# Editing a nanobody against a sigma-70 factor

The target is a sigma-70 family RNA polymerase sigma factor from a Deltaproteobacteria bacterium.

Target sequence: MQRPGVLPIRKLEAQGFRTDEELFKLWVQGDQNSFRILLERYQTRLLKVITGWTKNTHVAEDIFQETWFKVIEHRKNFDPRKKFSTWIFQIALNLCRDNWRREKRWQMGNDEDRIFSISDAQTPEQRFLEKERSERFQEALSKLSDVEREVFMLRHFGGMSFQEISEMLKININTTLSRMHQAVSRLKKFLGDAQ

Starting nanobody, numbered sequentially along the chain: QVQLVESGGGLVQAGDSLRLACAASGITFSNYTTGWFRQAPGKEREYIARIFGPLGLPYYADSVKGRYTISRDNAKNTAYLQMNSLKPEDTANYYCAAGKGGRYSYRPGGYDYWGQGTQVTVSS

All structures and binding outcomes here are computed rather than measured.

## Variant 1: R50→L

Problem: Binder R50, in CDR2, forms salt bridges with target E61 and D62. What happens when leucine replaces it?

Solution: The variant ranks far lower than the starting design, and the model cannot place it confidently. Leucine cannot pair with either carboxylate, which probably removes an anchor.

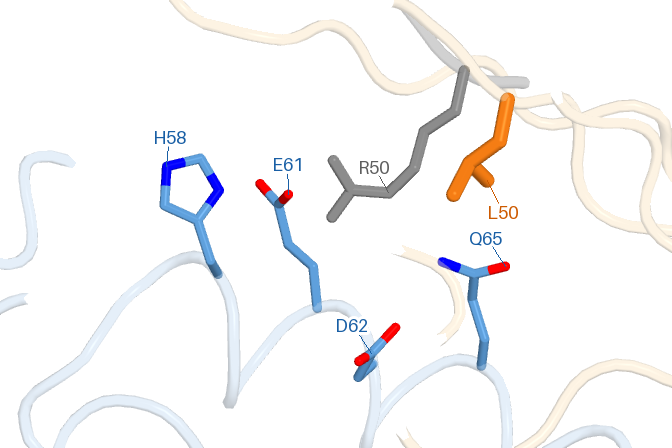
R50→L beside target H58, E61, D62 and Q65, with the old side chain gray, the new one orange and target residues blue. Dashes in these pictures mark polar contacts in a single prediction; the text follows the consensus of the predictions, so the two can differ.

## Variant 2: L57→Q

Problem: In CDR2, binder L57 rests against target Q43 and F64. How does glutamine fare here?

Solution: It is predicted to bind worse. Q57 lies against target L39 instead, and binder T33 loses its hydrogen bond to target Q65. A polar amide may suit these partly hydrophobic surroundings less well.

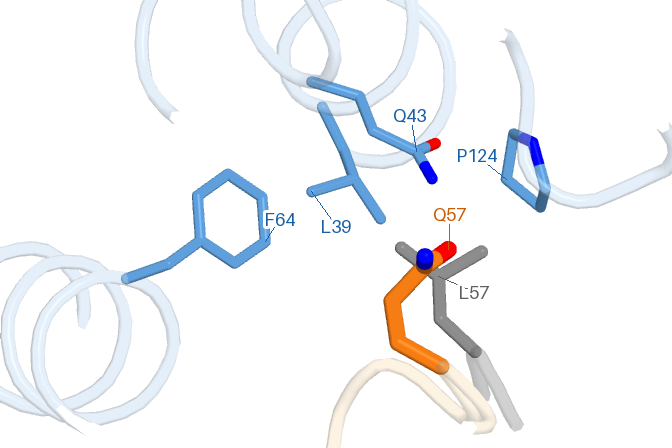
L57→Q with target L39, Q43, F64 and P124.

## Variant 3: Y106→I

Problem: Binder Y106, in CDR3, lies against target H58 and D62. What does isoleucine do in its place?

Solution: By the model, binding becomes far less likely. No reliable arrangement of the complex emerges. Perhaps a short, branched side chain cannot cover the helix surface as a flat ring does.

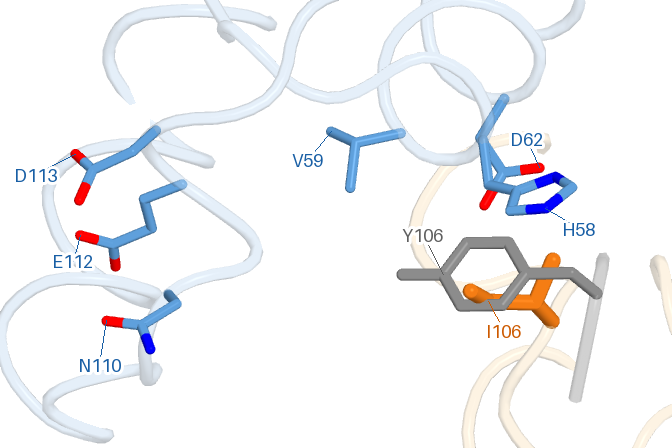
Y106→I with target H58, V59 and D62.

## Variant 4: R50→S

Problem: Small, polar serine replaces binder R50, the partner of target E61 and D62. Where does the variant rank?

Solution: It ranks lower, and its position on the target is uncertain. Serine and leucine both lack arginine's charge and reach, suggesting that these matter beside the acidic pair.

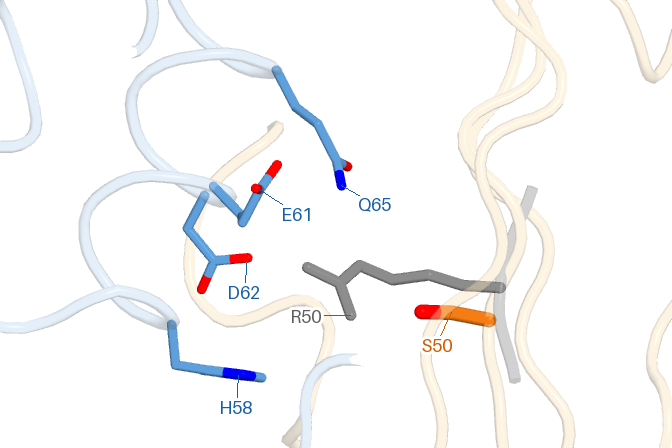
R50→S with target H58, E61, D62 and Q65.

## Variant 5: R103→N

Problem: Binder R103, in CDR3, forms a salt bridge with target E66 but sits near the positive target R102. What follows from neutral asparagine?

Solution: The nanobody is predicted to bind worse and has no dependable placement. The salt bridge may be worth more than any relief from repulsion.

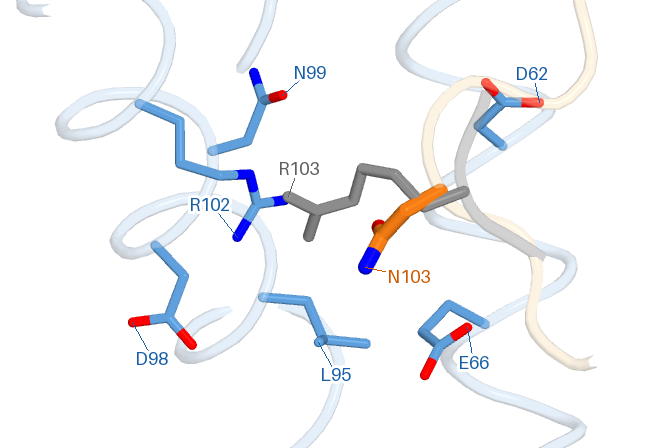
R103→N with target E66, D98, N99 and R102.

## Variant 6: R103→W

Problem: How does bulky tryptophan compare with binder R103 beside target E66 and R102?

Solution: It ranks worse, although W103 contacts target I63, E66, N99 and R102. Elsewhere, binder L55 and Y104 gain packing, and the binder's G102 backbone hydrogen-bonds to target E66, while binder T33, F52 and P54 lose contacts. As with asparagine, the missing salt bridge is a plausible cause.

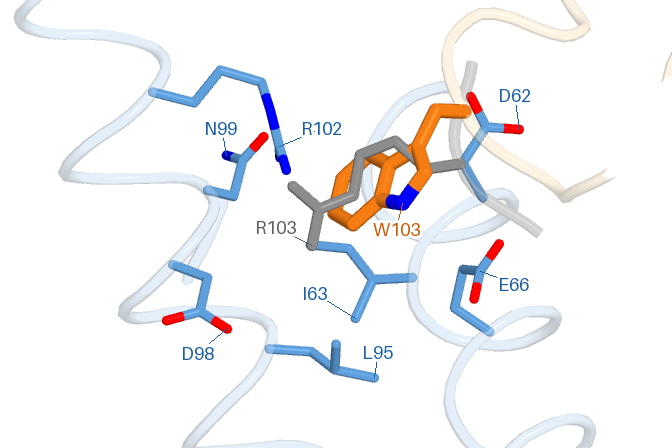
R103→W with target I63, E66, N99 and R102.

## Variant 7: R107→T

Problem: Binder R107, in CDR3, has no lasting contact with the target. What effect does threonine have?

Solution: The ranking is about the same. T107 also finds no stable partner, which probably explains the tolerance. The starting design remains the running best.

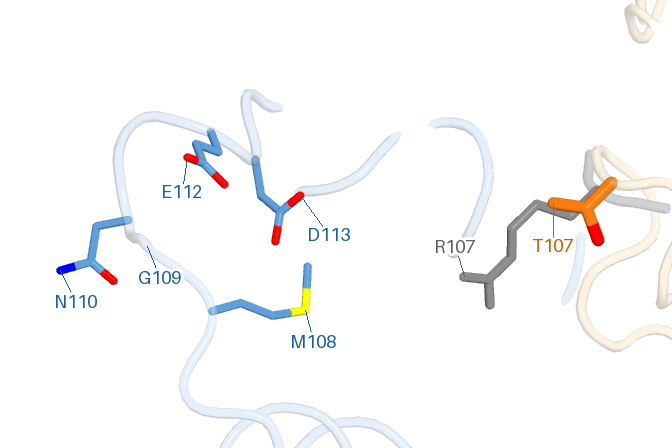
R107→T with target M108, N110, E112 and D113.

## Variant 8: G102→F

Problem: In CDR3, binder G102 only grazes target D62, Q65, E66 and F69. What happens with phenylalanine there?

Solution: The variant ranks higher and becomes the running best. The ring settles against target Q65, E66 and F69, probably filling space that glycine leaves empty.

Binder R50 gains a hydrogen bond to the backbone of target H58, binder L55 meets target W68, and binder R103 adds a salt bridge to target D98. Binder T33, F52 and P54 lose contacts with target Q65, W68 and F35, respectively.

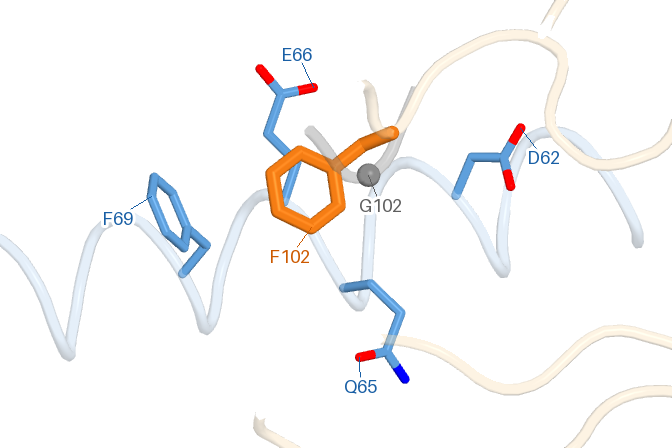
G102→F with target D62, Q65, E66 and F69.

## Variant 9: F102→I

Problem: Binder F102 now covers target Q65, E66 and F69. How does isoleucine, also hydrophobic, compare?

Solution: Predicted binding is worse. I102 keeps target E66 and F69 but exchanges Q65 for D62. The ring's shape seems to matter beyond hydrophobicity alone.

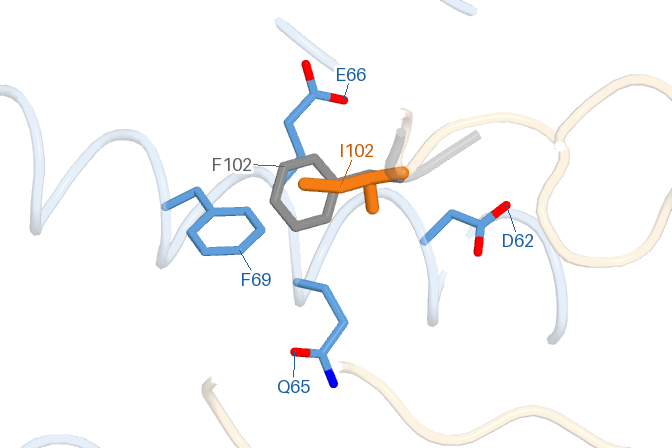
F102→I with target D62, Q65, E66 and F69.

## Variant 10: Y106→F

Problem: In the running best, binder Y106 touches target H58, V59 and D62. What does removing its hydroxyl do?

Solution: The variant ranks about level, so tyrosine stays. F106 keeps the same partners. Together with the isoleucine result, this suggests that the aromatic ring is the useful part.

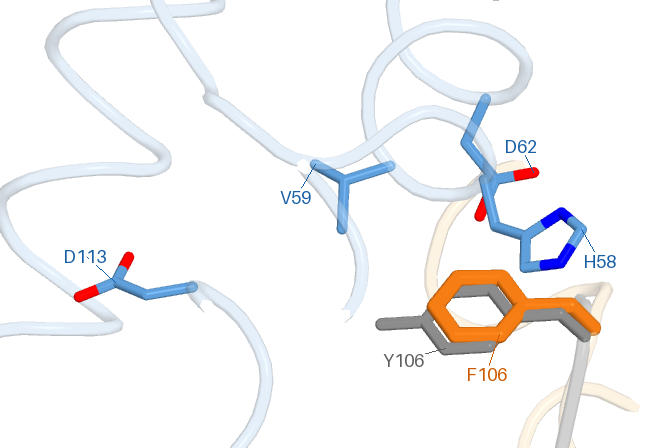
Y106→F with target H58, V59, D62 and D113.

## Variant 11: F102→R

Problem: Binder F102 touches the target's acidic E66 as well as Q65 and F69. How does arginine fare?

Solution: This variant is less likely to bind, by the model. The arginine contacts target E66 and F69 and forms a salt bridge with E73, but approaches the positive K70. Target Q65 regains its bond to binder T33 and loses packing with binder Y59. Losing the ring may again be the cost, possibly compounded by repulsion.

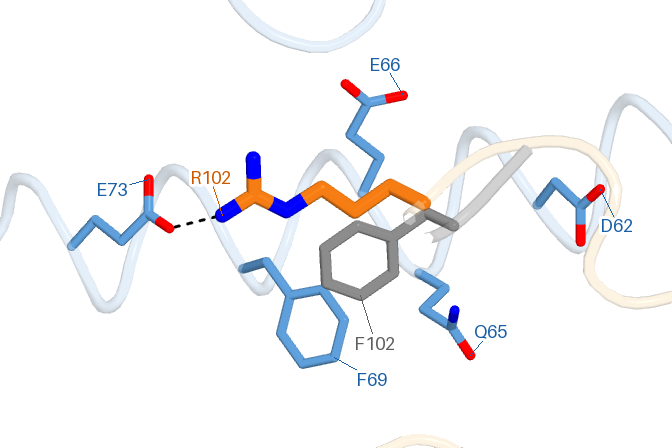
F102→R with target Q65, E66, F69 and E73.

## Variant 12: R107→L

Problem: In the running best, binder R107 forms a salt bridge with target E112. What comes of substituting leucine?

Solution: Predicted binding hardly changes, and the edit is not kept. L107 makes no persistent contact, so this salt bridge appears to contribute little.

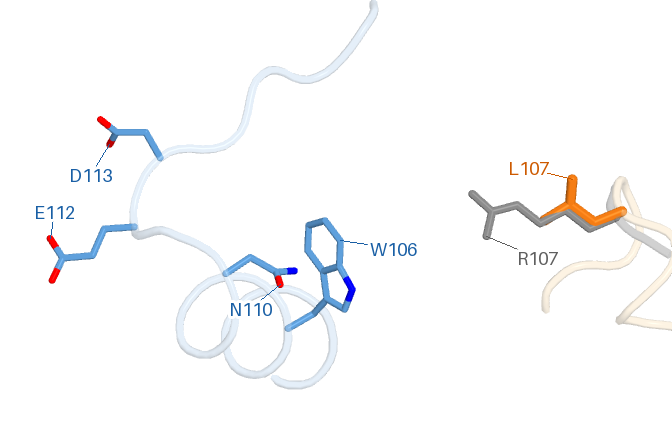
R107→L with target W106, N110, E112 and D113.

## Variant 13: G53→F

Problem: Binder G53, in CDR2, has no consistent target partner. Where does phenylalanine leave the design?

Solution: It is predicted to bind better, and F53 joins F102 in the running best. The new ring meets target F69, probably extending the hydrophobic cover that binder F102 already gives that residue.

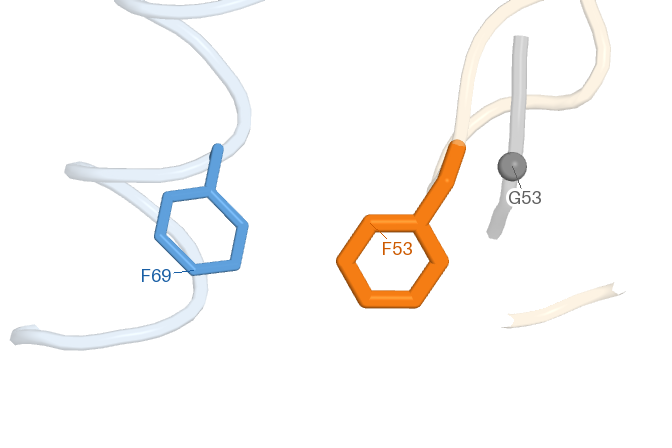
G53→F with target F69.

## Variant 14: F52→N

Problem: Binder F52, in CDR2, now sits against target D62 and Q65. What happens with asparagine?

Solution: The rank is essentially unchanged, and F52 stays. N52 hydrogen-bonds to target D62 and still touches Q65. Binder P54 also reaches target Q65, while binder L55 gains contact with target F64 and a backbone hydrogen bond to Q65. These gains may offset the lost ring.

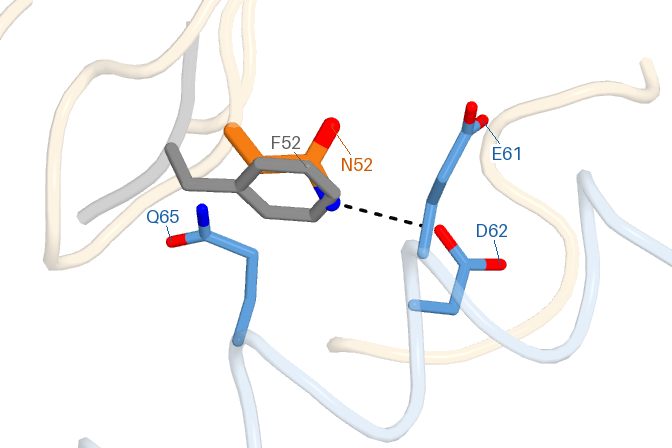
F52→N with target E61, D62 and Q65.

## Variant 15: Y59→N

Problem: In CDR2, binder Y59 leans on target E61 and Q65 and hydrogen-bonds to the latter. How does asparagine do here?

Solution: It ranks far worse. N59 only brushes target E61, and binder R50 loses both its salt bridge to E61 and its hydrogen bond to the target's H58 backbone. Tyrosine may therefore help position R50 besides making its own contacts.

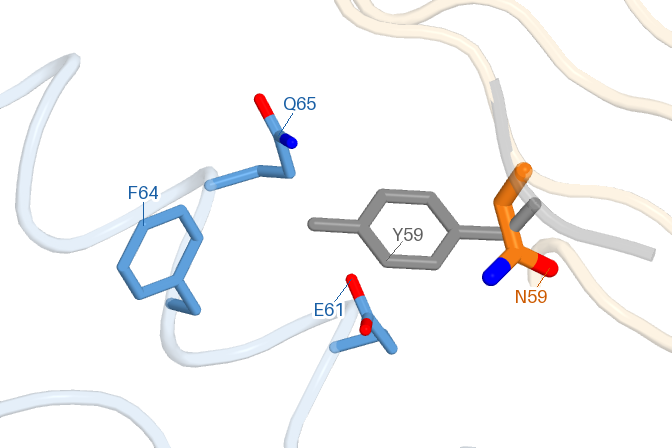
Y59→N with target E61, F64 and Q65.

## The final design

The overall best carries G53→F/G102→F and ranks far higher than the start. Its interface is predicted with moderate confidence.

Final sequence: QVQLVESGGGLVQAGDSLRLACAASGITFSNYTTGWFRQAPGKEREYIARIFFPLGLPYYADSVKGRYTISRDNAKNTAYLQMNSLKPEDTANYYCAAGKGFRYSYRPGGYDYWGQGTQVTVSS

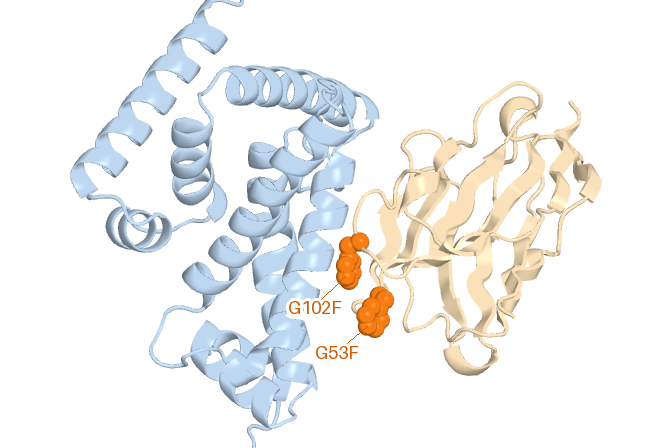
The final complex, with the target pale blue, the binder pale orange and the side chains from G53→F/G102→F as orange spheres.

## What this target wants

The predictions favor a binder whose CDR2 and CDR3 grip the target's helical stretch from H58 to F69. They favor arginine at binder position 50, facing target E61 and D62, and at 103, facing target E66 and D98. They also favor rings: phenylalanine at binder positions 53 and 102 around target F69, tyrosine at 59, and either ring at 106. Leucine is preferred to glutamine at 57. Binder Y104 and S105 hydrogen-bond to target D62, though no variant tests them.

By the model, the edits to avoid are those that neutralize binder R50 or R103 or remove the ring at 59, 102 or 106. There is more freedom at 52, which tolerates asparagine, and at 107, which accepts threonine or leucine.